User: The target is an invasion associated locus B family protein from a Rhodospirillaceae bacterium, possibly just one domain, and the binder is a 74-residue minibinder.

Target: MMKVFGIIFSSLVFSLTGGAEAQTLINNFGDWSAFSDGKGKAKTCYIASVPKKETGKYKSRGNTYLLVTHRPAEKTRDVIELRAGYVYRQDSEVIVNIDGQVFKLFTDRGTAWAHDAKADRSISRMMIRGKSMIVTGFSKRGTKTEDTYSLSGFTAAYKAIGKACGVK

Starting binder: MTEEEREAARRLAREFVAVEDYDDYLAVIRALRQLPDEVVAVFAEEKLRLMGIDANESNLKYARERLWQYRLIQ

The two are predicted to dock like this:
């Protein structure tokens, strides 16, 4: 019951931030898991999911996931982070399609980000309303991937991290 | 901050920009966890320079915010 689900992905769970505080699973909500990490001014809250379906002819692929993060001490919220488990093709964009509405994210080596805070908020709002999300990316070697995420439980997970980090 | 720390940050930025393999990318991200915040700022500046992105206050702020997230969560 404890952190079984949150382990989730070792590359995420072993982020030992100052003060040796481990991340804490708040709860699992459908296909989304909510976490808090750190205390006081260093507190960070995030939700994570992995694709239900991955396509693409990739021989070896790292962990694929999406995070939405709040860091109230830094006055940031809704930060979208996407990892496809590969280094993206330089200057490529990742396409996020939520029930037909399309967003483009820029890539920075192995991570994709929204272009600004307004885009982060817009994507989060669409994820609250949507049922599914398809993320399309291109690896440095030219492989196209399409990863389908369920948004089942997103709203509940999102509310949980809002409460935990004092973000409406 | 020592000059050695500054040079380590610049070396790490070169590794970040040049990375081709995902495991090597993850190794760079883990190394960022080890750096003090002030040294991470040097990493961010060098990264933008290597990528040909203007290192103005807005771009540096944005870059540091994302790099800080790597260090916290990774």
């Amino acid at each position: 019951m404890m952190k079984v689900f949150g382990i989730i992905f070792s590359s995420l769970v072993f982020s030992l931030t100052g003060g040796a505080e481990a991340q804490t699973l708040i709860n699992n909500f459908g296909d989304w898991s909510a976490f808090s990490d750190g205390k006081g001014k260093a507190k960070t809250c995030y939700i994570a999911s992995v694709p239900k379906k991955e396509t693409g002819k990739y021989k070896s692929r790292g962990n694929t996931y999406l995070l939405v993060t709040h860091r109230p001490a830094e006055k940031t919220r809704d930060v979208i982070e996407l990892r496809a488990g590969y280094v993206y093709r330089q200057d490529s964009e990742v396409i996020v399609n939520i029930d037909g509405q399309v967003f483009k994210l820029f890539t920075d080596r192995g991570t994709a980000w929204a272009h600004d805070a307004k885009a982060d908020r817009s994507i989060s709002r669409m994820m609250i309303r949507g049922k599914s999300m398809i993320v399309t990316g291109f690896s440095k070697r030219g492989t196209k991937t399409e990863d389908t995420y369920s948004l089942s439980g997103f709203t509940a997970a999102y509310k949980a991290i809002g409460k935990a980090c004092g973000v409406k | 901050m020592t000059e050695e720390e500054r040079e380590a940050a610049r070396r790490l930025a070169r590794e970040f920009v040049a990375v081709e393999d995902y495991d090597d990318y993850l190794a760079v991200i883990r190394a960022l966890r080890q750096l003090p915040d002030e040294v991470v700022a040097v990493f961010a500046e060098e990264k933008l320079r290597l990528m040909g992105i203007d290192a103005n206050e807005s771009n540096l702020k944005y870059a540091r915010e994302r790099l800080w997230q790597y260090r916290l969560i990774q």

Where do they meet?

Expert: The site spans target strands bearing L67, E81, F106, D108, T111 and W113, plus loops around G85 and R109. The binder contacts it mainly through helices 1, 2 and 4, the loop after helix 1, and its tail. Every structure and every shift in binding here comes from a computational model, with nothing measured.

User: What does Q74A do?

Expert: Predicted binding stays about the same. The binder's terminal Q74 hydrogen-bonds to target Y65, while alanine makes no lasting contact, so that bond seems to contribute little. The starting design remains the running best.

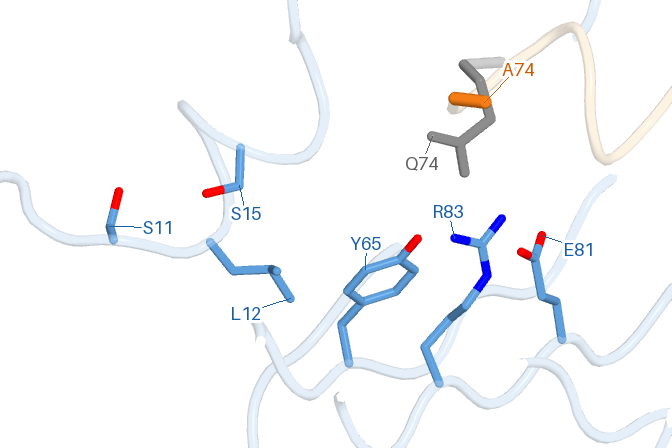
Q74A near target Y65, E81 and R83, with the old side chain gray, the new one orange and target residues blue. The close-ups each come from a single predicted structure, whose polar contacts are dashed; a bond that most other predictions lack is treated as absent in the text.

User: How about V17W/V19Y/Y25T?

Expert: It is predicted to bind far worse and is dropped. Binder V17, in helix 1, hydrogen-bonds through its backbone to target R109, and V19, in the next loop, rests against that arginine. Y25, in helix 2, covers target R109 and G110 and hydrogen-bonds to T111. Crowding R109 or removing the ring could each hurt, but the variant has no reliable placement to tell us.

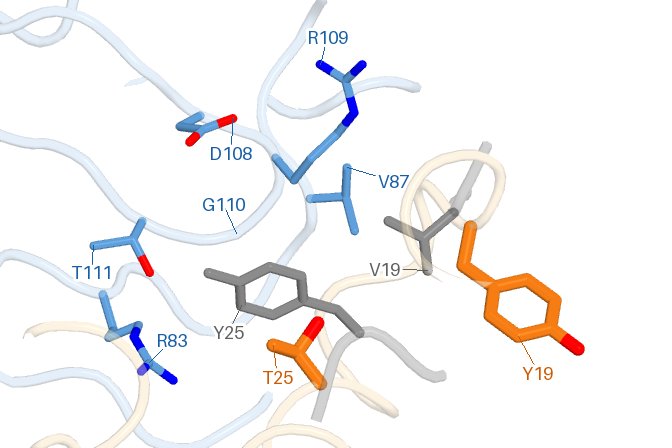
Y25T and V19Y overlaid on the earlier pose, with target D108, R109, G110 and T111.

User: And E65H/L72K/I73V?

Expert: By the model, this is much less likely to bind. Binder E65, in helix 4, only grazes the target, whereas tail residues L72 and I73 lie against target T44 and L67. Adding charge and trimming a side chain may weaken that hydrophobic contact, though the new arrangement is uncertain and no single change can be blamed.

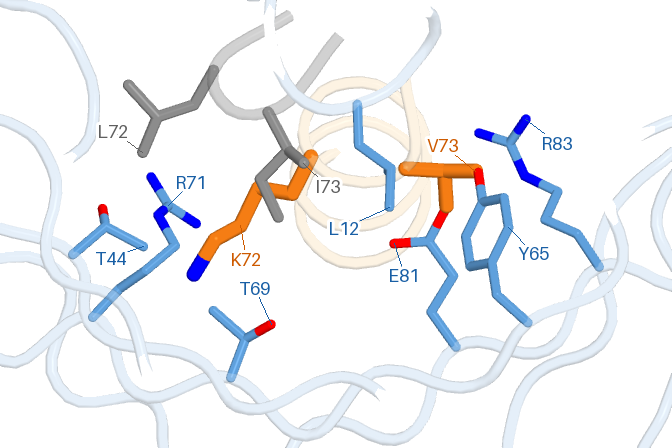
I73V and L72K overlaid on the earlier pose, near target T44, Y65 and T69.

User: What happens with Y22E/W68R/L72R?

Expert: The prediction is for far worse binding, with no dependable pose. Binder Y22, in helix 2, lies across target G62, G85, Y86, V87 and G110 and hydrogen-bonds to R83. Glycines leave flat surface that suits a ring. Binder W68, in helix 4, leans on target R71, and L72 on T44. All become charged, so lost packing is a plausible cause.

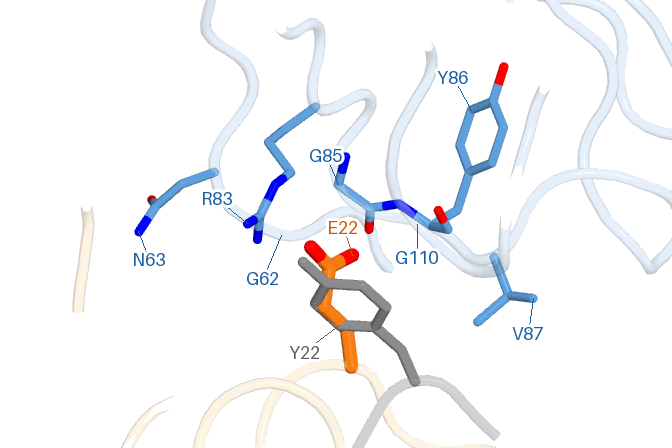
Y22E among target G62, R83, G85, Y86 and V87.

User: What about I73E alone?

Expert: That is predicted to bind far worse, and the model cannot place it confidently. Binder I73 sits against target L67, which suggests that this spot prefers a sizeable hydrophobic side chain to a carboxylate that needs water or a polar partner.

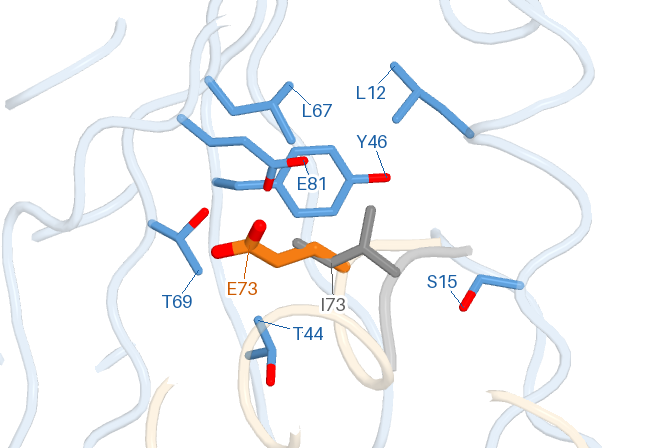
I73E overlaid on the earlier pose, near target Y46, L67 and E81.

User: How does V19Q/R33L/I73N fare?

Expert: It is much less likely to bind, by the model, and its pose is unresolved. Binder R33, in helix 2, has no regular target contact. The other changes put polar amides where V19 meets target R109 and I73 meets target L67. This fits a hydrophobic preference at 73 without isolating it.

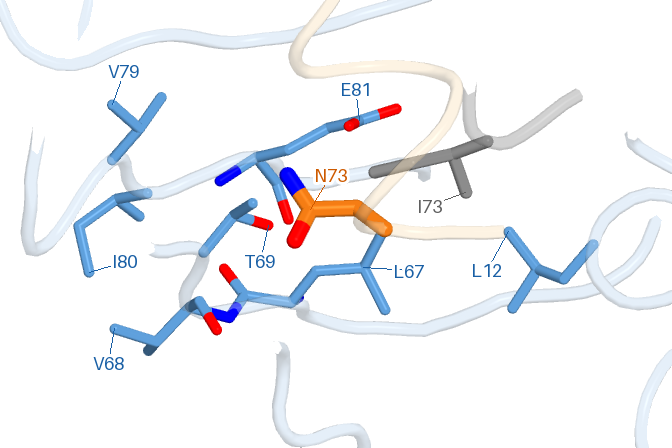
I73N overlaid on the earlier pose, near target L67, T69 and E81.

User: What does Q69N do?

Expert: It is predicted to bind better and becomes the running best. In helix 4, binder Q69 hydrogen-bonds to target T69 and E81 and touches W113. Asparagine gives up T69 but keeps the E81 bond and W113 contact, while binder R66 gains contact with target F106. The shorter amide may let the helix settle more comfortably.

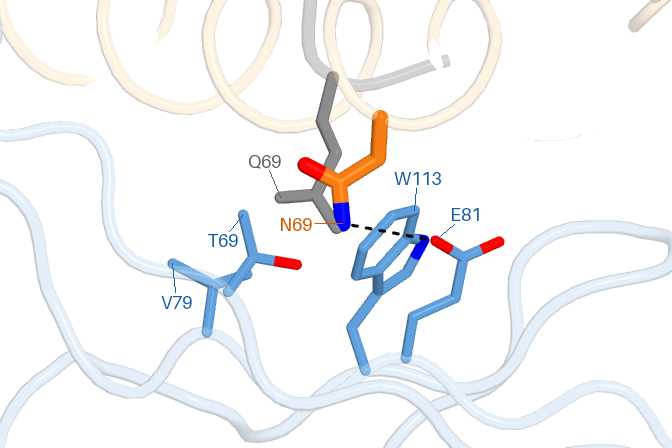
Q69N with target T69, V79, E81 and W113.

User: And F16Y/V40L/W68Y?

Expert: By the model it is more likely to bind, so these changes join N69 in the running best. Binder Y16, in helix 1, keeps phenylalanine's packing against target D108 and R109 and adds a hydrogen bond to D108, as a hydroxyl allows. Y68 still leans on target R71 and gains a backbone hydrogen bond to it. Position 40, in helix 3, makes no steady contact either way.

Binder N69 also bonds to target R71, although Y62 loses its bond to the target A114 backbone and E65 nears the like-charged target E74. The new hydrogen bonds may outweigh those costs, but the credit belongs to the set.

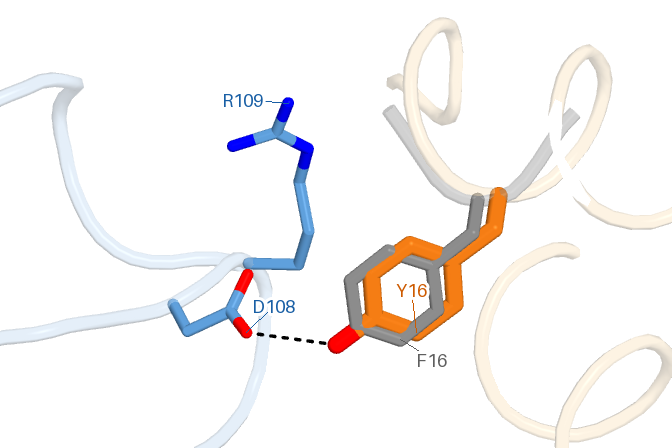
F16Y beside target D108 and R109.

User: How about V17R?

Expert: It is predicted to bind worse and is not kept. The backbone bond to target R109 survives, but binder V19 loses its contact with that residue. New contacts from binder Y62 to target D116 and D120, and from E65 to target R71, apparently don't compensate. A long, positive side chain may unsettle the fit around R109.

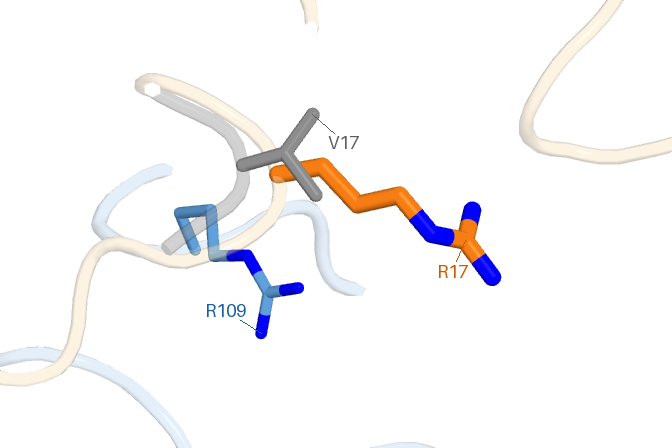
V17R beside target R109.

User: What comes of E4Y/Y16L/E65R?

Expert: The model makes this far less likely to bind and finds no trustworthy pose. Binder E4, early in helix 1, has no steady contact. Arginine at 65, near target E74 and T76, might seem to relieve repulsion, while leucine at 16 removes the ring and hydroxyl facing target D108. That loss may dominate, but the effects cannot be separated.

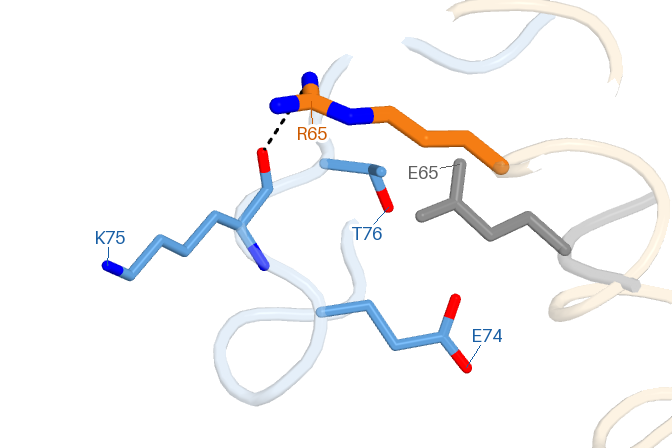
E65R near target E74, K75 and T76.

User: And L72I?

Expert: Predicted binding is better, making this the running best. Binder L72 touches target D37, T44 and Y46; isoleucine keeps T44 and Y46 and trades the acidic D37 for L67, a better match for a hydrocarbon. The tail rearranges, with binder I73 leaving target Y65 and L67 and Q74 packing there instead. Binder Y68 now touches target E74, and E65 no longer crowds that charge. Any of these shifts could help.

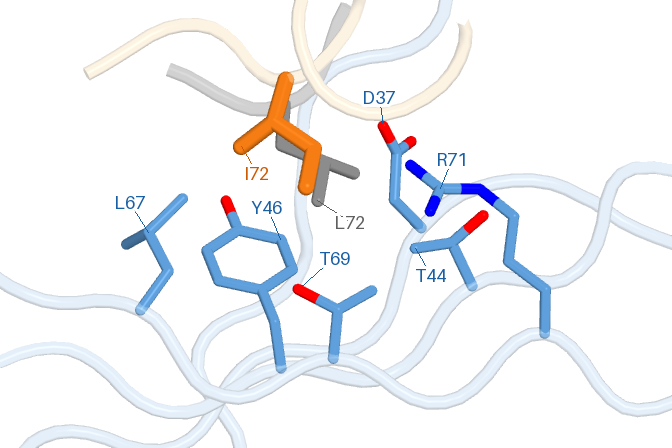
L72I with target D37, T44, Y46 and L67.

User: What about Y25S/Y68F/Q74E?

Expert: It is predicted to bind far worse, with its placement left uncertain. Serine removes the binder ring over target R109 and G110, phenylalanine drops a hydroxyl near target R71 and E74, and glutamate puts charge beside target Y65 and L67. Both variants that shrink Y25 fare badly, which hints that its ring matters, though neither tests it alone.

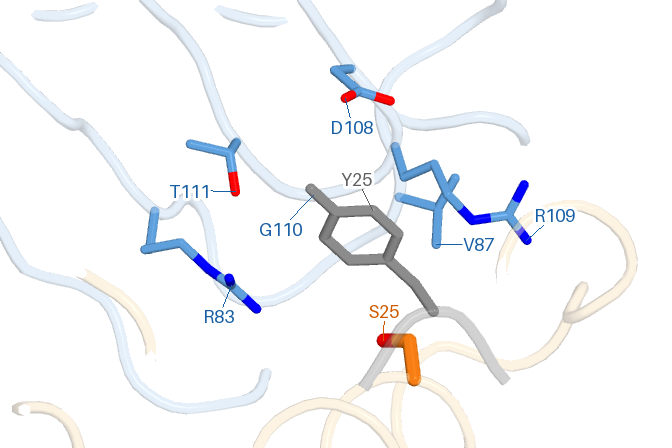
Y25S near target R109, G110 and T111.

User: How does R66K do?

Expert: It is less likely to bind, by the model, so arginine stays. Binder R66, in helix 4, lies against target W113 and hydrogen-bonds to the A114 backbone. Lysine touches W113 and F106 but loses that bond, and binder Q74 leaves target L67. Charge alone seems insufficient; arginine's flat, bond-donating tip probably fits better.

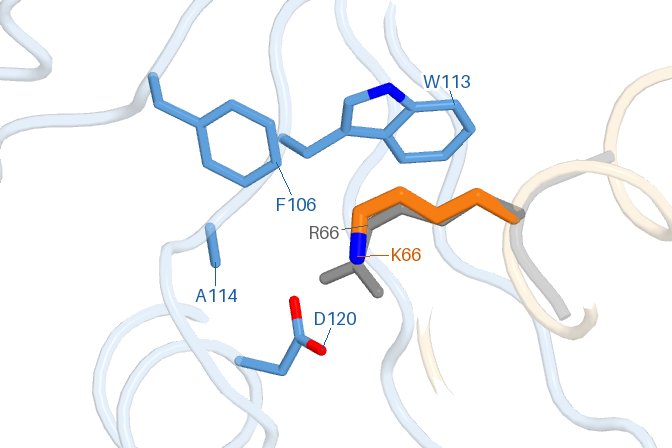
R66K with target F106, W113, A114 and D120.

User: And M51Y?

Expert: The model predicts far worse binding and no convincing pose. Binder M51, in helix 3, only brushes target D108 and R109, so its contacts don't explain the drop. A rigid ring might crowd that region or disturb the binder's own fold.

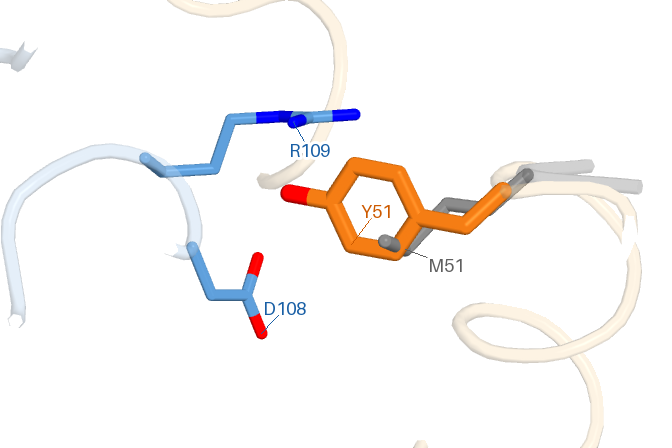
M51Y overlaid on the earlier pose, beside target D108 and R109.

User: What does Y22E/Y68R/I73S do?

Expert: This is much less likely to bind, by the model, and cannot be positioned reliably. Binder I73 now only skims target Q23 and Y46, so the rings are likelier suspects. Glutamate cannot cover the target's G85 loop as Y22 does, and arginine at 68 could repel target R71. Both changes also appear together in an earlier step, so their effects remain entangled.

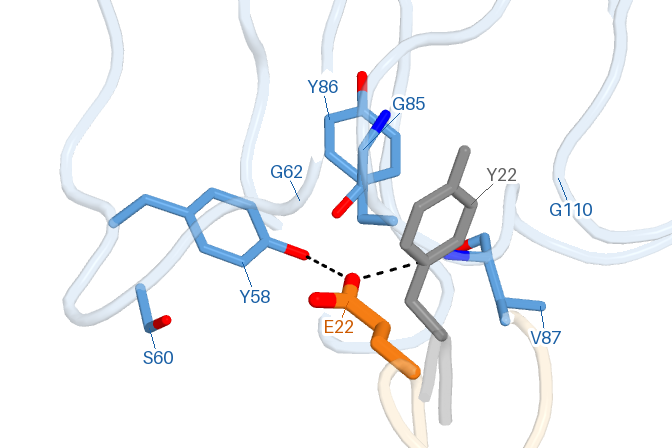
Y22E near target G62, G85, Y86 and V87.

User: Which design comes out best?

Expert: The one carrying F16Y/V40L/W68Y/Q69N/L72I. It is predicted to bind far better than the start, with a confidently modelled interface.

Its sequence: MTEEEREAARRLAREYVAVEDYDDYLAVIRALRQLPDEVLAVFAEEKLRLMGIDANESNLKYARERLYNYRIIQ

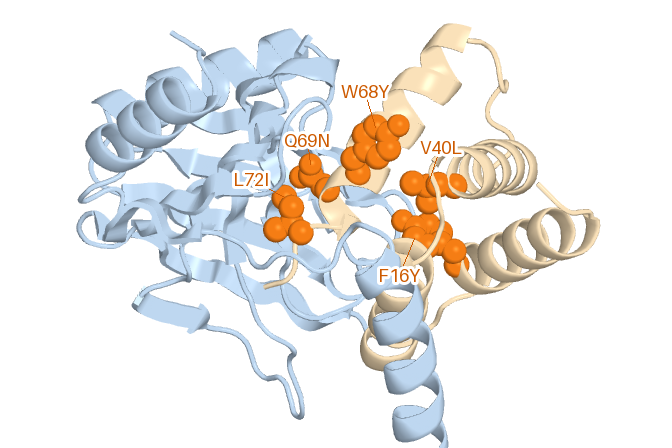
The final complex, with the target pale blue, the binder pale orange and side chains that differ from the start as orange spheres.

User: What does this target want from a binder?

Expert: The predictions favor tyrosines at binder positions 16, 22 and 25, combining packing with hydrogen bonds to target D108, R83 and T111 respectively, though the evidence comes from combined changes. Around target R109 they favor compact valines at binder 17 and 19. Binder K47 pairs with target D108, but is untested.

On helix 4, they favor arginine at 66 and asparagine at 69, both against target W113, with N69 bonding to target R71 and E81. Binder Y68 lies along target R71, while the untested Y62 and Y70 cover target F106 and W113. In the tail, isoleucine at 72 suits target T44, Y46 and L67, whereas position 74 tolerates alanine in the starting design.

The clearest things to avoid in the binder are glutamate at 73, tyrosine at 51, arginine at 17 and lysine at 66. Less certainly, the predictions disfavor positive charge at 72 and replacing interface rings with small or charged side chains.